Reading a nanobody interface on Family 453 from Pyrobaculum

The binder covers a mostly helical surface of the Pyrobaculum protein Family 453, where hydrophobic side chains lie among polar and charged ones. Every structure and binding effect described here is computed, not measured.

Target sequence: MNAVSDALLKFWESLPVSLRALIRYRVLRITGKTVEEIIKYNPRGVYRVLVDAMGRHNADLIINMFYDWLLRSGRRVDLKEVNEFLGRAMAEAV

Starting binder, a nanobody: QVQLQESGGGLVQAGGSLRLSCAASAAISSFDLVGWYRQAPGKERAAAAAAEKDGSTYAADSVKGRFTISRDNAKNTVYLQMNSLKPEDTAVYYCAALRLGGSVLTYWGQGTQVTVSS

Backbone model:
């Protein structure tokens, strides 16, 4: 398990239950998979799935919440590396 | 500030029905998600049923076919129709609304007790 994936799973568990419910329901509808499955087995697809489920604005909001969570947790994670790991840098090129 | 107030809870025999109501102080069409969450003794609060702006509805597997969420936008009210109640449905039921914008905002009611006797 990559350190980014582990951190993202912990961040996911820390989200307000109402937000988790919305994301979970939409991701299941779109992909047939749980959020945990995508984080574990297709991390490069996380940003694209989040954009498809939530729209770009809300996806960016959630990713910014993750960045803030990382900074507050004291984890040493390069934000460019996080973006690349989640497939965000490639989505921005389009 | 959004306020949510639940009503309709109480004591009911197994197999019975209850209808919960949640009156909102803001238009319920303004929320990205409105829904019902429940917390049984010794358990974490979990989603029971929810509805999106577009009318899509969701229900937890444990209540599918028995619980139905609905809305009356004119009355700013969200309902949970609970049928075929089981002792396992005993919990405090909370109404909640989620609004997304520049931040994530969640509004909660105070909760209403539902007790299902065997």
């Amino acid at each position: 398990m990559n350190a980014v994936s582990d951190a993202l799973l912990k961040f996911w568990e820390s989200l307000p239950v109402s937000l988790r419910a919305l994301i979970r329901y939409r991701v299941l509808r779109i992909t047939g998979k749980t959020v945990e499955e995508i984080i574990k087995y297709n991390p490069r697809g996380v940003y694209r799935v989040l954009v498809d489920a939530m729209g770009r604005h809300n996806a960016d909001l959630i990713i910014n919440m993750f960045y803030d969570w990382l900074l507050r947790s004291g984890r040493r994670v390069d934000l460019k590396e996080v973006n690349e790991f989640l497939g965000r840098a490639m989505a921005e090129a389009v | 500030q959004v306020q949510l107030q639940e009503s309709g809870g109480g004591l009911v025999q197994a197999g019975g029905s209850l209808r919960l109501s949640c009156a909102a102080s803001a238009a319920i069409s303004s929320f990205d998600l409105v829904g019902w969450y429940r917390q049984a003794p010794g358990k974490e609060r979990a989603a029971a049923a929810a509805a999106e702006k577009d009318g899509s509805t969701y229900a937890a597997d444990s209540v599918k076919g028995r619980f139905t969420i609905s809305r009356d936008n004119a009355k700013n009210t969200v309902y949970l129709q609970m049928n075929s109640l089981k002792p396992e449905d005993t919990a405090v039921y909370y109404c909640a609304a989620l609004r997304l914008g520049g931040s994530v905002l969640t509004y909660w009611g105070q909760g209403t007790q539902v007790t299902v006797s065997s």

Numbering runs sequentially along each chain, without an antibody scheme. Each round makes replacements in the binder's best design so far, called the parent sequence.

1. Q: Is L98F with G101L predicted to bind more poorly than the parent sequence, as my colleague thinks? A: Yes, far more poorly. In the parent's CDR3, L98 rests against target S18, L19 and L22, and G101 makes a backbone hydrogen bond to target H57. The variant has no reliable pose. Added bulk may be responsible, but at which position is unclear.

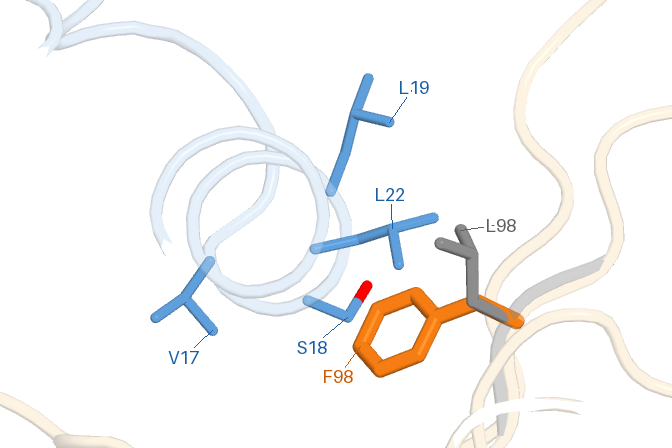
L98F overlaid on the parent pose near target S18, L19 and L22, with the old side chain gray, the new orange and target residues blue. Only one of the repeated predictions is pictured each time, with dashes for its possible hydrogen bonds; a bond that most other predictions lack is treated as absent in the text.

2. Q: Does E52M with Y58F gain or lose affinity? A: It loses much predicted affinity. In CDR2, E52 touches target L22 and forms a salt bridge with target R26, while Y58 lies against target Y25. No convincing complex emerges, plausibly because methionine cannot pair with arginine's charge.

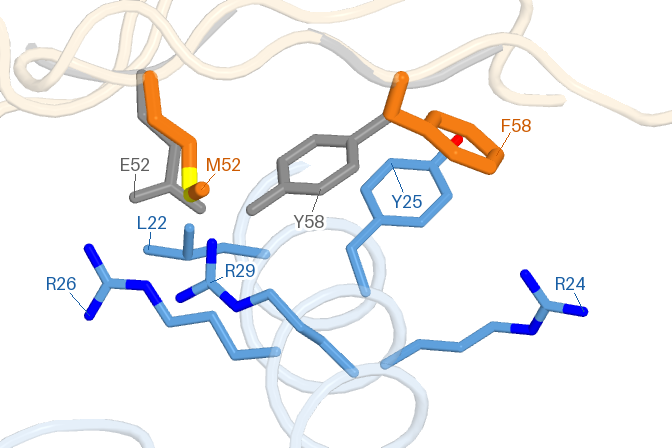
E52M and Y58F overlaid on the parent pose near target L22, Y25 and R26.

3. Q: Would L33Y with G101A be a stronger or weaker candidate? A: Far weaker, by prediction. The replacements alter CDR1's contact with target L22 and the glycine bonded to target H57. The pose becomes uncertain, so contacts cannot say which matters.

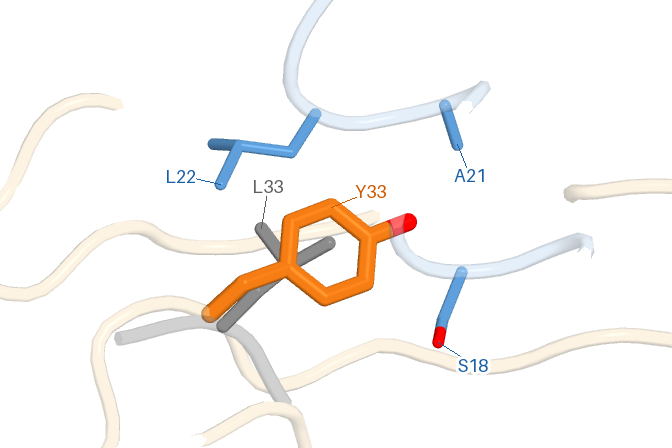
L33Y beside target S18, A21 and L22.

4. Q: How do E52D and L98H affect complex formation? A: It is predicted to be strongly disfavoured, with no dependable pose. Aspartate keeps the charge but may fall short of target R26, and polar histidine may suit target L19 and L22 less than leucine does.

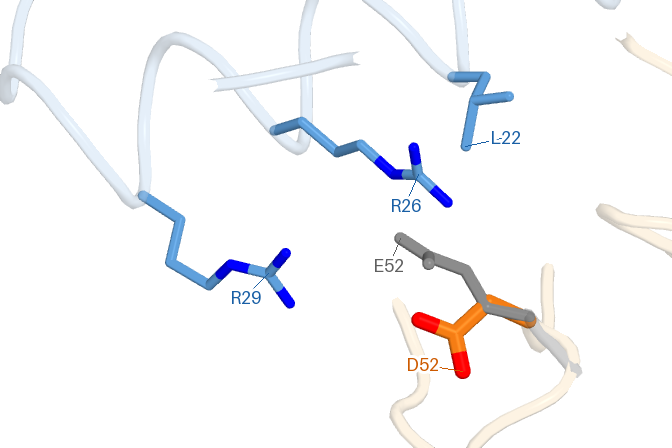
E52D overlaid on the parent pose near target L22, R26 and R29.

5. Q: My colleague expects L33F, K53R and T106E to weaken binding; do you agree? A: No, predicted binding is far stronger, and this becomes the parent sequence. F33 extends from target L22 to A21 and Y25. In CDR3, E106 keeps threonine's hydrogen bond to target S18, touches P16 and S18, and bonds to the backbone of V17 and S18. A carboxylate suits the exposed backbone NH groups at a helix's start, which may explain part of the gain. Position 53 makes no lasting contact before or after.

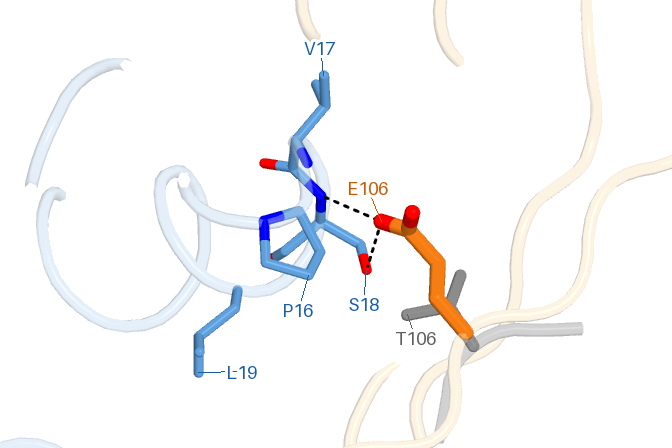
T106E beside target P16, V17, S18 and L19.

6. Q: Tell me whether R99K with L105H gains or loses affinity. A: Neither; predicted affinity is about the same, and the parent stays. These CDR3 positions lack stable target contacts in both designs. The bond from G101 to target H57 disappears, suggesting it is dispensable.

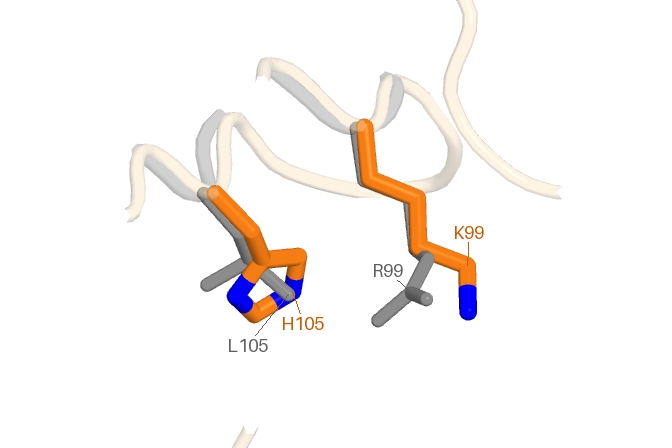
R99K and L105H, with no target residue close enough to draw.

7. Q: Do E52Q, Y58V and V104D make a stronger or weaker candidate? A: Much weaker, the prediction suggests. In this parent, E52 pairs with target R26 and R29, Y58 touches target Y25 and hydrogen-bonds to R29, and CDR3's V104 meets target L19 and M65. Losing a charge and a ring while putting an acid against hydrophobic residues could each explain why no credible pose remains.

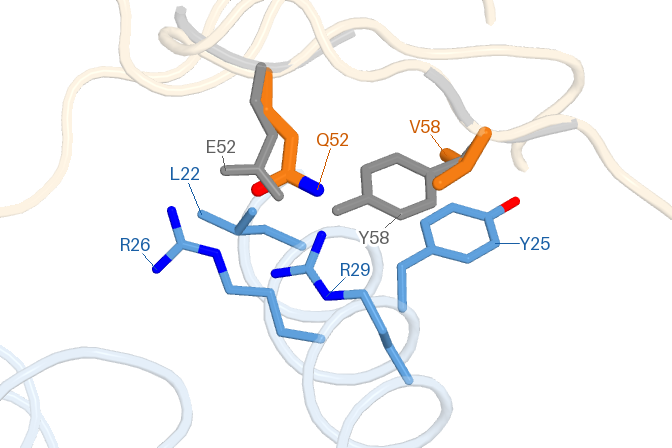
E52Q and Y58V overlaid on the parent pose near target Y25, R26 and R29.

8. Q: Predict the effect of E52Y, S56I and Y58F on complex formation. A: It is computed to be heavily disfavoured, and the binder's placement is unresolved. S56 in CDR2 has no regular contact to lose, so the likelier cause is removing the acid and hydroxyl that engage the target's arginines.

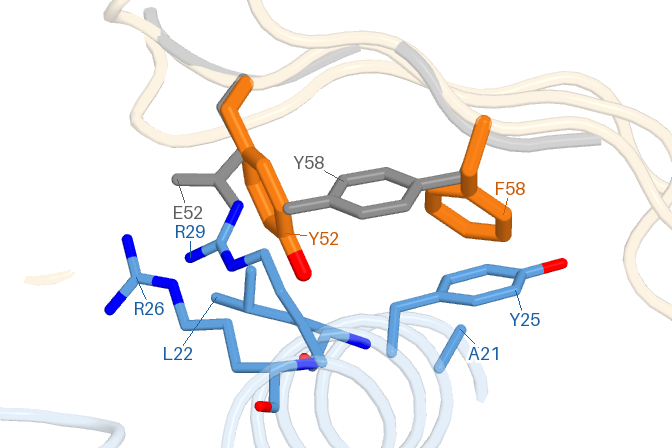
E52Y and Y58F overlaid on the parent pose near target Y25, R26 and R29.

9. Q: Is my colleague right that G102T with V104S binds more poorly? A: Yes, predicted binding is weaker. G102 only grazes target L61, and threonine holds no contact. Serine gives up valine's packing on target L19 and M65, probably being too small and polar. Binder L105 reaches target P16, but the hydrogen bonds to target H57 and V17 vanish.

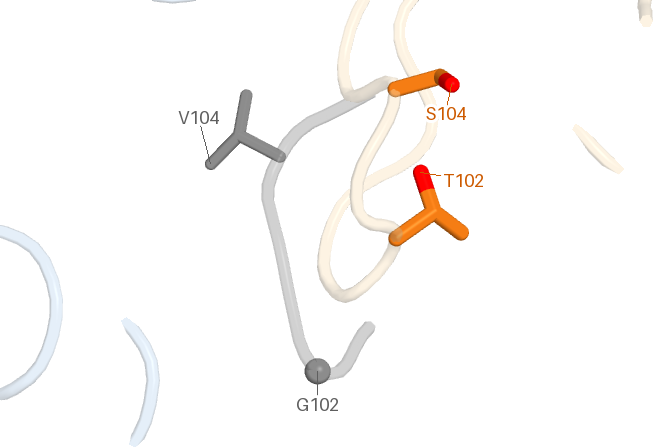
G102T and V104S, with the old binder laid onto the new pose and no target residue close enough to draw.

10. Q: Is affinity gained or lost with E52M, Y58W and L98P? A: Predicted affinity falls sharply, without a trustworthy pose. Methionine cannot keep the salt bridges, tryptophan enlarges the ring against target Y25, and proline may distort CDR3 where leucine covers target L19 and L22.

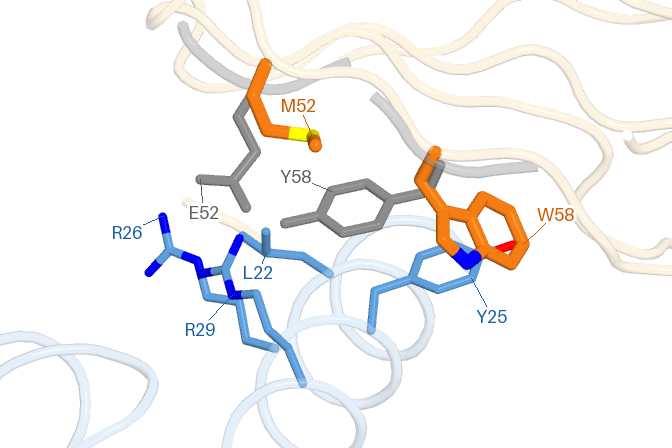
E52M and Y58W overlaid on the parent pose near target Y25, R26 and R29.

11. Q: Would Y58W, G101A and E106R give a stronger or weaker candidate? A: Far weaker, according to the prediction, with no settled complex. Arginine cannot accept glutamate's hydrogen bonds from the backbone of target V17 and S18. That is a plausible cause, though the other replacements may contribute.

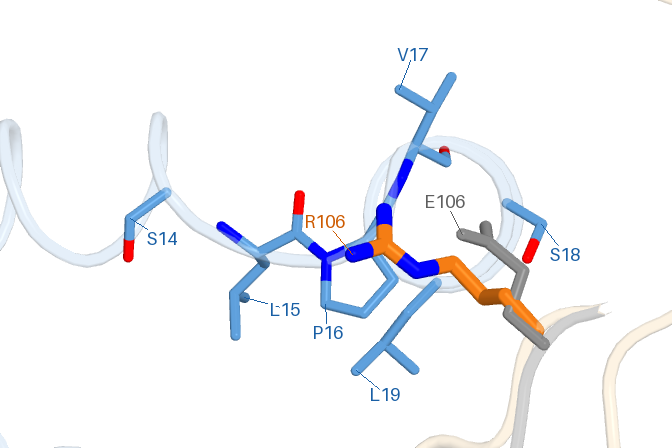
E106R overlaid on the parent pose near target P16, V17 and S18.

12. Q: What do Y58W, L100F and V104I do to complex formation? A: It is predicted to be disfavoured. W58 keeps target Y25 but loses the bond to R29. In CDR3, F100 adds target L22 and M54 to leucine's contact with N58, while I104 keeps target L19 and trades M65 for L61 and I62. Binder F33 loses target Y25, and E106 its bond to target V17, so the extra bulk may shift the binder.

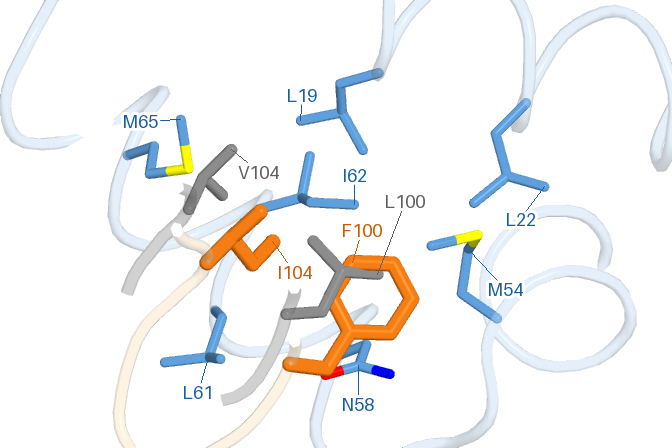
L100F and V104I among target L19, L22, M54, N58, L61, I62 and M65.

13. Q: My colleague thinks S56T, R99K and G101D weaken binding; is that so? A: No, predicted binding is stronger, and this becomes the parent sequence. T56 just brushes target R29, K99 stays out of contact, D101 drops the bond to target H57, and F33 loses target Y25. These contacts do not explain the gain, but position 101 evidently need not be glycine.

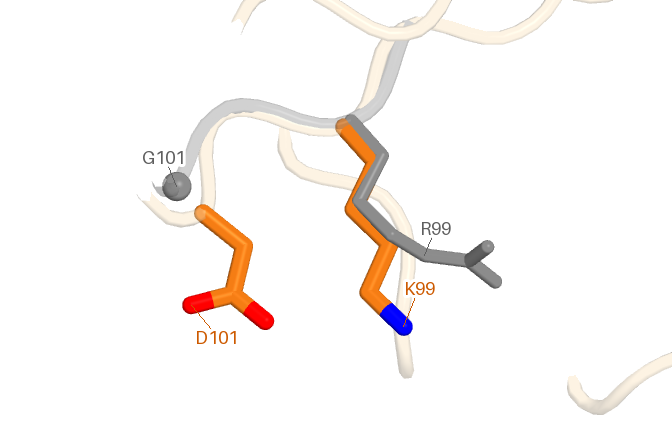
G101D and R99K, with no target residue close enough to draw.

14. Q: Does F33Q with Y58F gain or lose affinity? A: It gains predicted affinity and becomes the parent sequence. Q33 exchanges packing on target A21 and L22 for a hydrogen bond to the S18 backbone. F58 loses the bond to target R29 but spreads from Y25 onto A21 and L22, perhaps taking over F33's role. Binder E52 regains a salt bridge with target R29, and L100 reaches target L19. This suggests Y58F alone does not explain rounds 2 and 8.

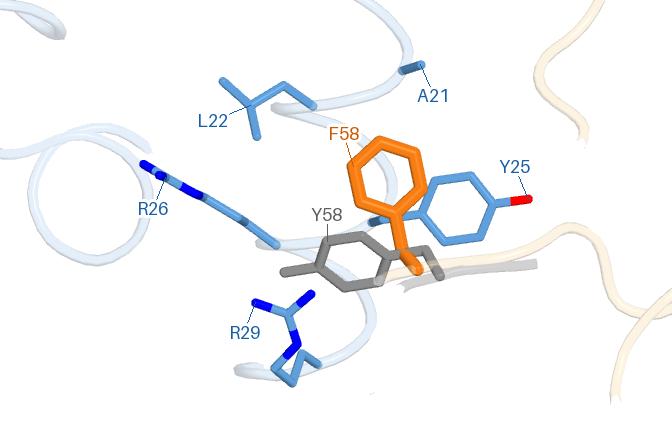
Y58F beside target A21, L22, Y25 and R29.

15. Q: Do F58M, A59I and E106Q yield a stronger or weaker candidate? A: Weaker, in the prediction. M58 retains only target Y25, which neighbouring position 59 skims as either residue. Q106 still bonds to target S18 but not the V17 backbone, and binder V104 loses a contact with target P16. Both the ring and the charge may matter.

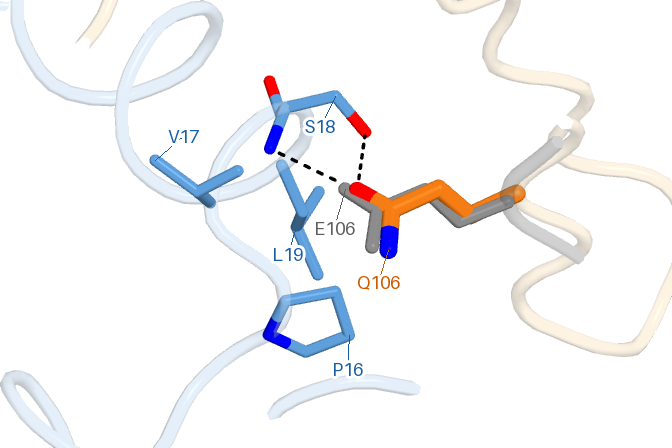
E106Q beside target P16, V17 and S18.

16. Q: Predict how F58G, L100D and V104K affect complex formation. A: It is expected to be strongly disfavoured, and no firm pose appears. Glycine removes the ring covering target A21, L22 and Y25, while two charges replace side chains touching target L19, probably a poor match for that hydrophobic patch.

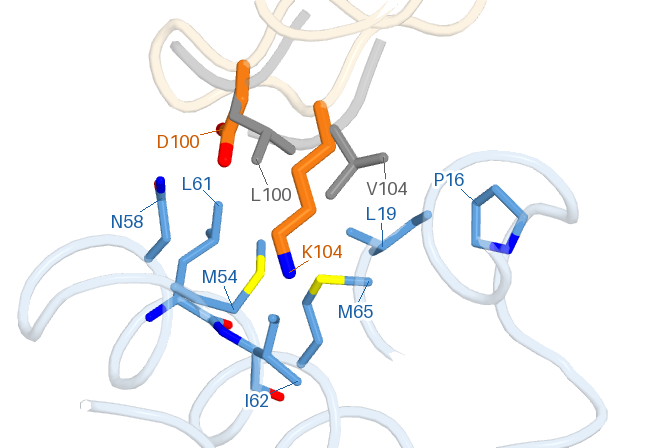
L100D and V104K overlaid on the parent pose near target L19, N58 and M65.

The best design comes from round 14, with a confident modelled interface and far stronger predicted binding than the start. It carries L33Q, K53R, S56T, Y58F, R99K, G101D and T106E.

Final sequence: QVQLQESGGGLVQAGGSLRLSCAASAAISSFDQVGWYRQAPGKERAAAAAAERDGTTFAADSVKGRFTISRDNAKNTVYLQMNSLKPEDTAVYYCAALKLDGSVLEYWGQGTQVTVSS

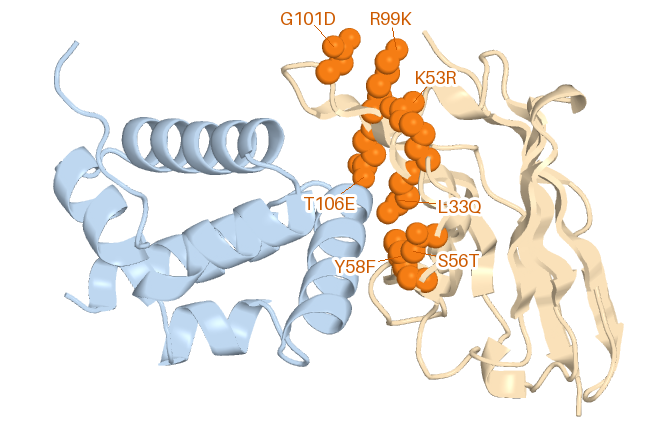
The final complex, with the target pale blue, the binder pale orange and side chains that differ from the start as orange spheres.

Since every round combines replacements, individual preferences are inferences. The predictions favour a hydrophobic centre flanked by two binder glutamates: E52 pairing with target R26 and R29, and E106 bonding to the helix start at target V17 and S18. Between them, they favour moderately sized aliphatic L98, L100 and V104 around target L19, a phenylalanine at 58 over target A21, L22 and Y25, and, alongside that ring, Q33 bonding to target S18. Framework Y37 and W108, never varied, cover target V17. The predictions argue against replacing either glutamate, shrinking the ring at 58 or enlarging it to tryptophan, and putting polar or bulkier side chains at 98, 100 or 104.